# Mutations in a minibinder against a Clostridium HNH endonuclease

The target is an HNH endonuclease from Clostridium.

Target sequence: MEQCKVCGKNLDIKVHDIIKRNQCSVMSQAPINKVCLCSKHSRYALDVRSKLYLQKKLFKLFSKKYYHKDEIEQLLRIDREDVDNLVRNLNWKKEGYENMEIIKTCMGGILYAK

Starting binder sequence: SLKELLEQLKKQPTKETLKQVLKELNYIVENGSEKEQDEAMEAFEKTVVSVGLSFEVLQEMDDDEFFKF

Folding the sequences together gives this model.
């Protein structure tokens, strides 16, 4: 049963991406990037407040300093091809990919909190 | 006003100030024209990006506080 994140009603609900495909195409596949909104609230609730919300959730999800590709795959619930695309331009260490670089990429290259 | 609250957010980027900004933004969203809403959302985004809120402020916010009017 889907409810609007703003008002809690379940009428005219659509699922929206917080980070749009043109900002980070991989996030179109990630459940954490989805928010349910009614038609009344869809226009304006997808602005920076939803991005702050998403960044908070990503920071909780990626609370360790480093992650390997299989961990990113499991945490974001995306397939390996999407993980490879997500991290293609990130610096790799033997410990893995740095959490803040993963989060920044998921956010489309901008951190809204630092 | 939103302008005054955004200036306050720049000076005091606290959870309390952020919540005051969100309350005023919600008012504009509910009562303003489409243009007024767009201008308000753009001003809010520019301020947030320029201020650089701390992760601590975000962690203090309940999930509902980002969206509930």

Every structure and binding outcome here comes from computation rather than measurement.

## Trial 1: V48Y

With V48Y in the binder's helix 3, predicted affinity decreases sharply, so the starting sequence remains the working design. The valine sits against target V48, L52 and Y112. Tyrosine hydrogen-bonds to the Y112 backbone but loses target V48, and binder L53 comes away from target L52. The ring is probably too bulky here.

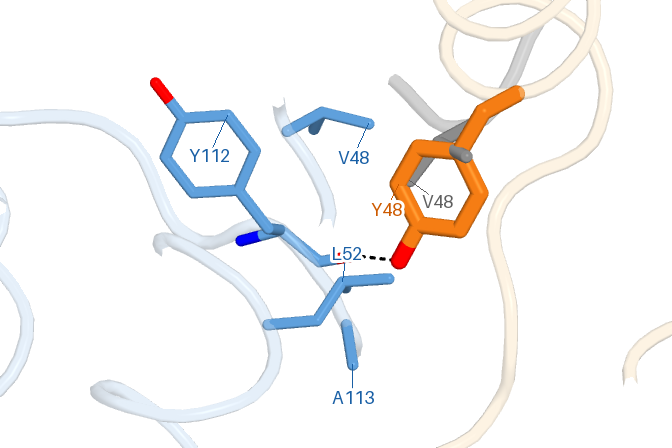
V48Y beside target V48, L52 and Y112, with the old side chain in gray, the new one in orange and target residues in blue. These views use one predicted model apiece and draw its polar contacts as dashes; only those that persist from model to model count as bonds in the text.

## Trial 2: E45Q+F67W

E45Q+F67W leaves predicted affinity about the same and is not kept. In helix 3, glutamine touches target V48 just as glutamate does. In helix 5, tryptophan retains the phenylalanine's contacts with target K5, S50 and Y53, while exchanging V6 and R49 for V35 and Y44, possibly an even trade.

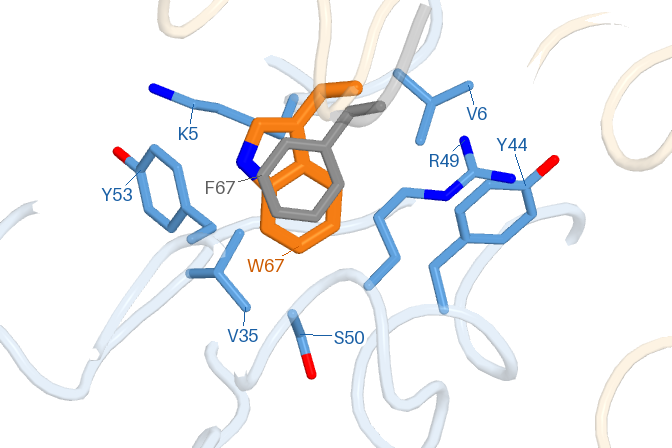
F67W among target K5, V6, V35, Y44, R49 and Y53.

## Trial 3: F55L+F67M

The predicted effect of F55L+F67M is neutral, and the working design stands. Binder F55, in helix 4, rests on target F59; leucine also reaches target M100, A113 and K114. Methionine at 67 gives up target V6 and R49, so a gain at one site may offset a loss at the other.

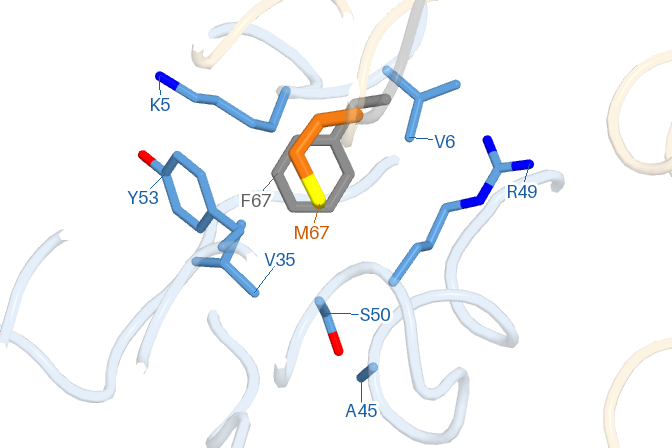
F67M with target K5, V6, R49, S50 and Y53.

## Trial 4: F67M

F67M alone is predicted to bind worse and is dropped. Methionine still meets target K5, R49, S50 and Y53 but misses V6, suggesting that a broad ring fills this site better than a flexible chain. By inference, F55L compensates for it in the previous trial.

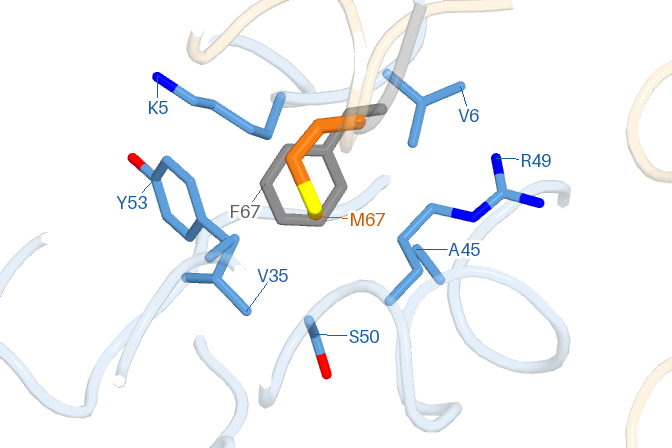
The single mutation F67M near target K5, V6, R49 and Y53.

## Trial 5: F66I+K68F

Predicted affinity decreases with F66I+K68F, and neither mutation is retained. Binder F66, in helix 5, spans target L52, Y53 and K56, whereas isoleucine reaches only R49 and Y53. In the following loop, phenylalanine at 68 firms up a marginal contact with target V6. Losing the ring at 66 may outweigh that, though the mutations are not tested separately.

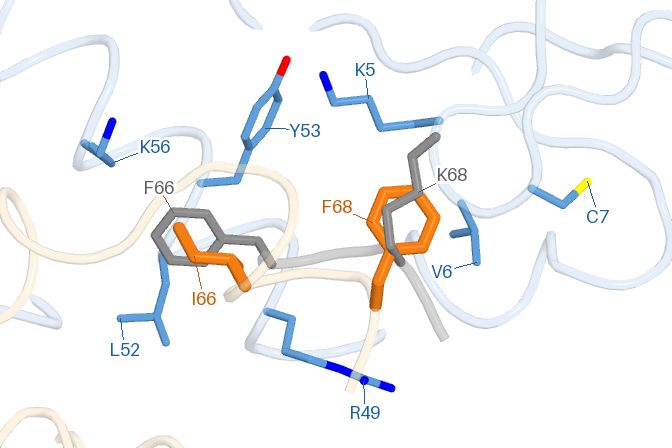
F66I+K68F alongside target V6, R49, L52, Y53 and K56.

## Trial 6: L58G

L58G has a strongly negative predicted effect and is discarded. This helix 4 leucine lies against target L52, K56 and A113. Glycine only grazes K56, and binder L53 also loses target L52. The likely cost is a gap in the hydrophobic packing, perhaps compounded by glycine's tendency to loosen helices.

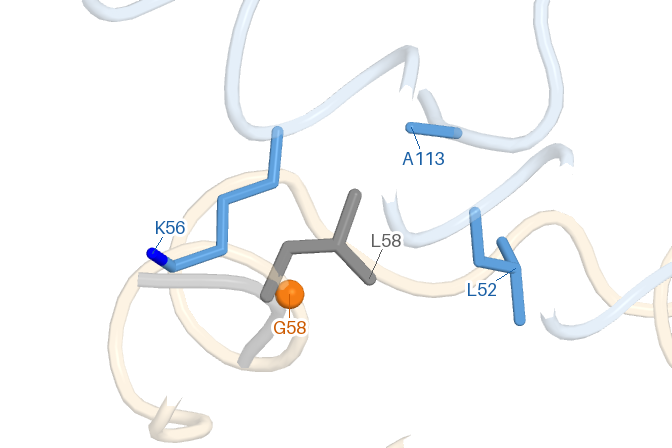
L58G opposite target L52, K56 and A113.

## Trial 7: V49L+F67W

V49L+F67W is predicted to bind better and becomes the working design. Leucine in helix 3 keeps the valine's contact with target Y112, offering a larger nonpolar surface. Tryptophan again trades target V6 and R49 for V35 and Y44. Elsewhere, binder M41 gains target L46, while binder D63 loses its salt bridge to target K56. Since F67W is neutral alongside E45Q, the gain could come from either mutation or their combination.

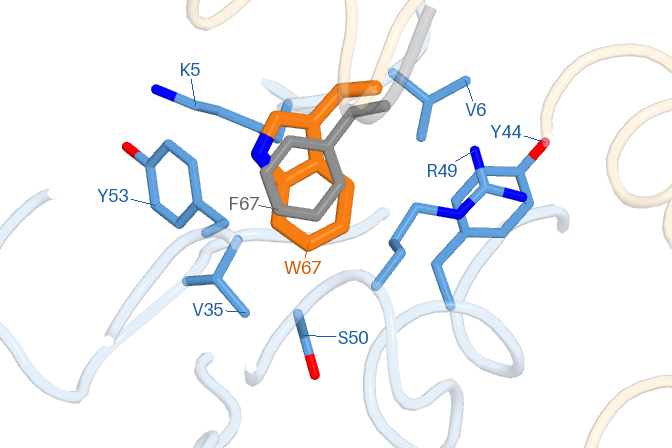
F67W surrounded by target K5, V35, Y44, S50 and Y53.

## Trial 8: F44Y+W67R

For F44Y+W67R, predicted affinity decreases steeply, and the pair is rejected. Binder F44, in helix 3, covers target D47, V48 and R49, while W67 contacts target K5, V35, Y44, S50 and Y53. The variant cannot be placed reliably, so its contacts are unknown. An added hydroxyl at a packed site, or a positive charge near target K5 and R49, could each be costly.

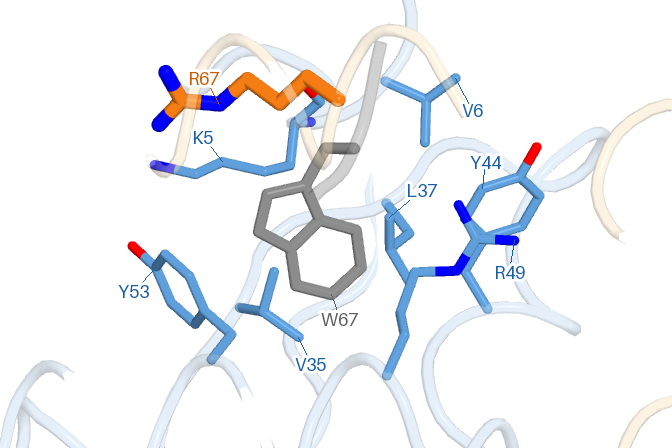
W67R, with the variant overlaid on the earlier design's pose, near target K5, V35, Y44, R49 and Y53.

## Trial 9: L22N+L58D

The L22N+L58D variant is predicted to bind much worse and is set aside. In helix 2, asparagine replaces packing against target R49 with a hydrogen bond. Aspartate at 58 makes a backbone hydrogen bond to target K56 but abandons L52 and A113, and binder L53 loses its backbone pairing with target K114. As with glycine, lost hydrophobic bulk at 58 is a plausible cause, although L22N may contribute.

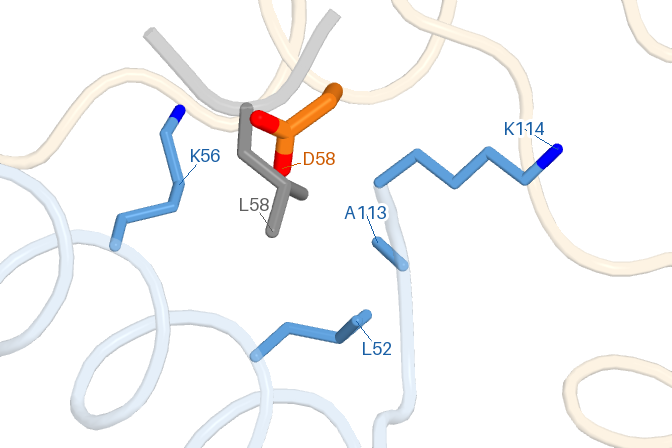
L58D facing target L52, K56, A113 and K114.

## Trial 10: M61A

The predicted effect of M61A is negative, so methionine stays. This loop residue only brushes target K56, and alanine makes a backbone hydrogen bond there. Farther away, binder L22 and F66 lose contacts with target R49, while binder D63 regains its salt bridge. These mixed changes offer no clear explanation.

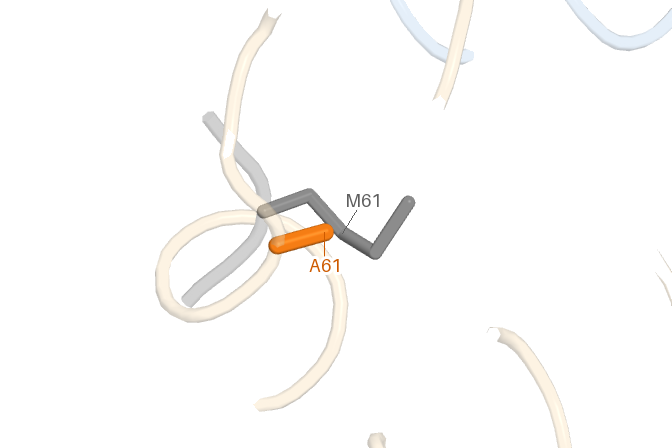
M61A, with no target residue close enough to draw.

## Trial 11: L53Q

Predicted affinity decreases with L53Q, which is not adopted. In the loop between helices 3 and 4, either residue pairs its backbone with that of target K114, but only leucine rests against target L52. The polar amide seems a poor substitute at this nonpolar contact.

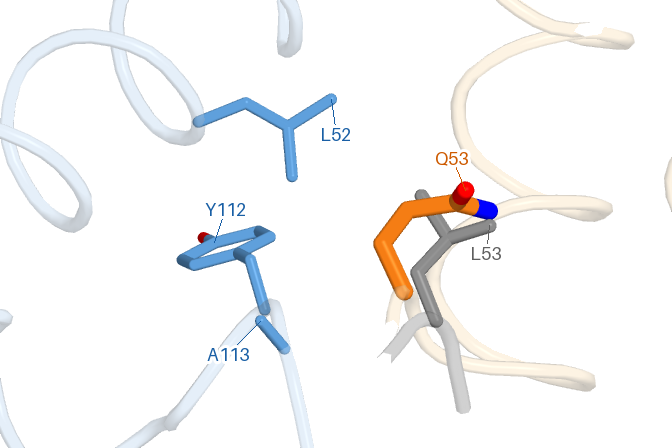
L53Q next to target L52, Y112 and A113.

## Trial 12: L25M

L25M has a positive predicted effect and joins V49L+F67W in the working design. Both leucine and methionine at this helix 2 position merely skim target D47 and R49, so direct contacts do not explain the gain. Binder W67 picks up target V6, which may reflect a small adjustment in packing.

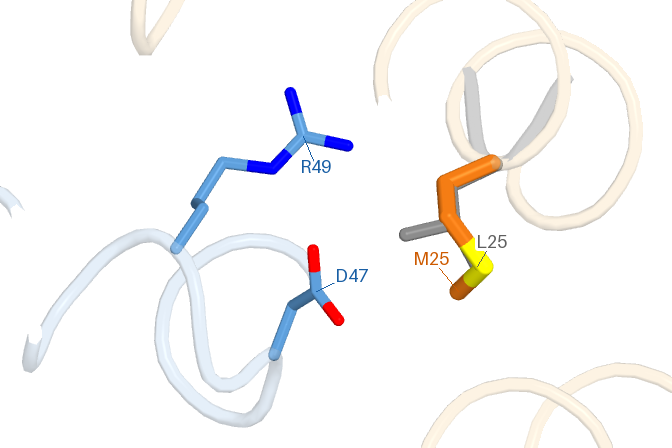
L25M near target D47 and R49.

## Trial 13: N26Y+E34D

Predicted affinity is essentially unchanged by N26Y+E34D, and the pair is left out. Binder N26, in helix 2, touches target Y44 and hydrogen-bonds to R49; tyrosine makes only glancing contact. In helix 3, aspartate preserves the glutamate's salt bridge with target R43. The N26 hydrogen bond appears dispensable in this combination.

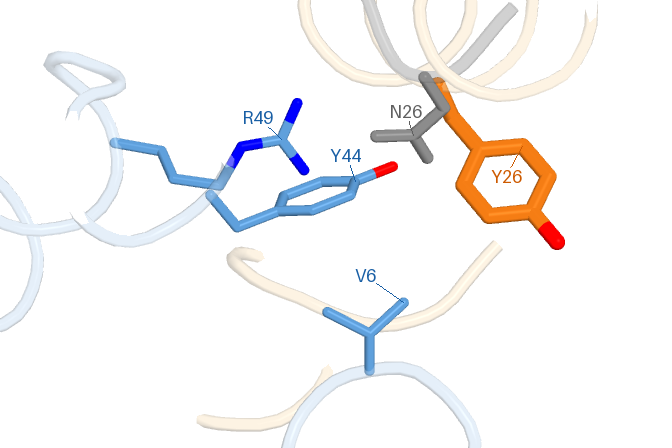
N26Y beside target V6, Y44 and R49.

## Trial 14: F66V+W67F

With F66V+W67F, the design is predicted to bind worse, so both mutations are dropped. Valine, like isoleucine earlier, contacts target R49 and Y53 but loses L52 and K56. Phenylalanine at 67 keeps most of the tryptophan's partners and adds a backbone hydrogen bond to target R49, yet misses Y44. Either reduction in size could be responsible.

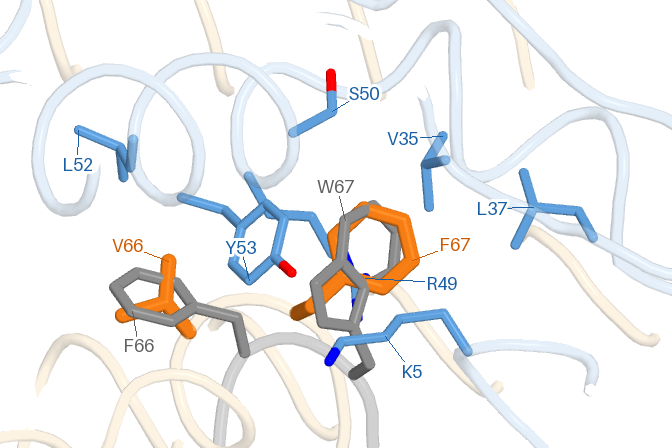
F66V+W67F among target K5, V35, R49, L52 and Y53.

## Trial 15: E30P+Q37N

E30P+Q37N has a negative predicted effect and is not carried forward. Proline removes hydrogen bonds from binder E30 to target H41 and Y44, and may strain helix 2. In helix 3, the shorter asparagine loses the glutamine's hydrogen bond to target R43. Both losses plausibly matter, but their shares are unknown.

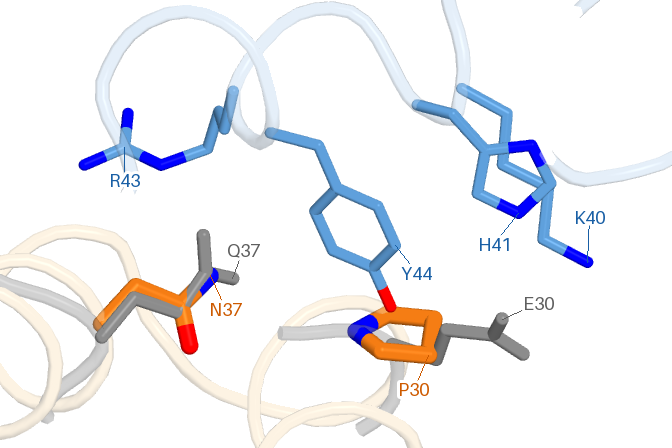
E30P+Q37N with target K40, H41, R43 and Y44.

## Trial 16: F44M

Predicted affinity decreases with F44M, and phenylalanine is retained. The ring lies across target D47 and V48, while methionine holds only V48. A new hydrogen bond from binder E45 to target Y112 apparently cannot make up for the missing flat surface.

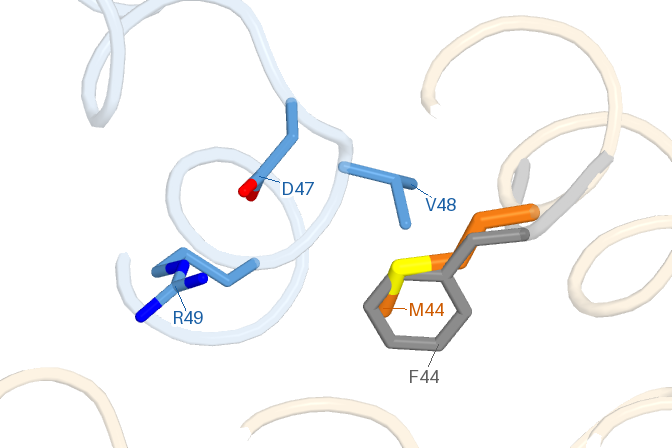
F44M against target D47, V48 and R49.

## Trial 17: N26W+F55V

N26W+F55V is predicted to bind about as well as the working design, which stays as it is. Tryptophan keeps target Y44 but forfeits the hydrogen bond to R49. Valine loses target M100 while preserving F59, A113 and K114, including the backbone pairing with K114. Both binder positions seem fairly tolerant.

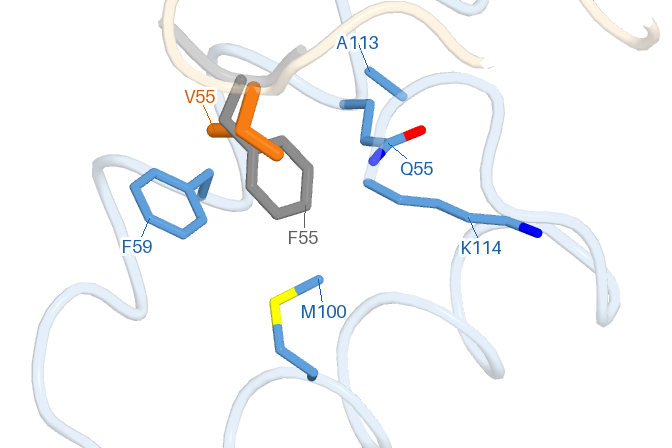
F55V beside target F59, M100, A113 and K114.

## Trial 18: L6E

L6E makes no appreciable difference to predicted affinity and is not kept. Neither side chain at this helix 1 position makes lasting contact with the target, which probably explains the result.

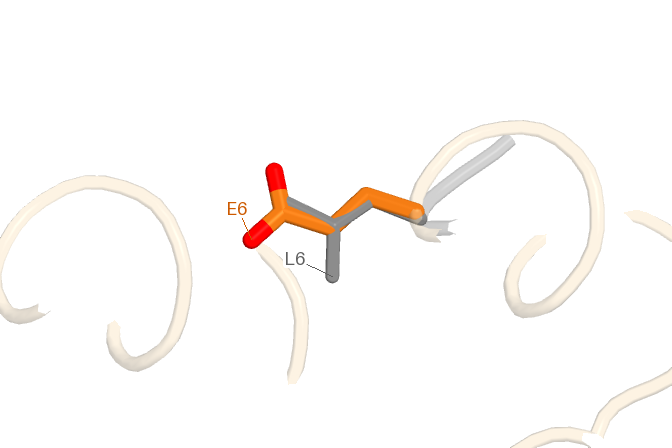
L6E, with no target residue near enough to show.

## The final design

The best design carries L25M+V49L+F67W. It is predicted to bind much better than the starting binder, and its interface is modelled with confidence.

Final sequence: SLKELLEQLKKQPTKETLKQVLKEMNYIVENGSEKEQDEAMEAFEKTVLSVGLSFEVLQEMDDDEFWKF

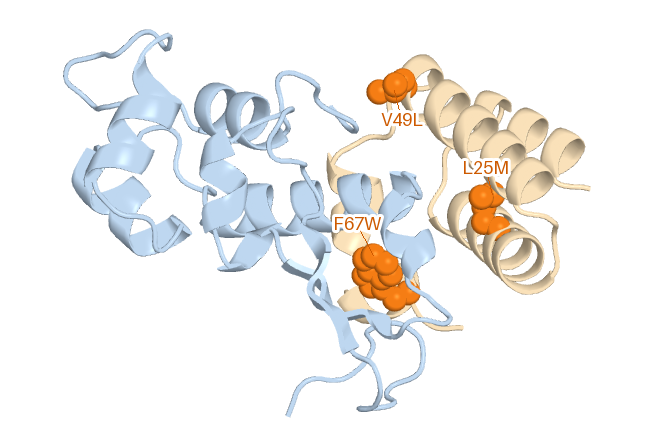
The final complex, with the target in pale blue, the binder in pale orange and the side chains of L25M+V49L+F67W as orange spheres.

## What this target wants from a binder

The predictions favor hydrophobic side chains around target V48, L52, Y112 and A113: phenylalanine at binder position 44, a compact valine at 48, and leucines at 53 and 58. They also favor aromatic rings at binder 66 and 67, which both meet target Y53. Leucine at binder 49 and tryptophan at 67 are favored as a pair, and methionine at 25 helps for reasons that remain unclear.

Polar contacts complete the modelled interface. Binder E30 hydrogen-bonds to target H41 and Y44, binder E34, Q37 and D38 engage target R43, and the binder backbone at 53 and 55 pairs with target K114. Binder positions 6, 26 and 55 accept the substitutions tried, the latter two within paired mutations.

On the binder, the predictions argue against tyrosine at 48, glycine at 58, glutamine at 53, alanine at 61 and methionine at 44 or 67. With less certainty, because the mutations come in pairs, they also disfavor charge at 58 or 67, smaller branched residues at 66, and losing the hydrogen bonds at 30 and 37.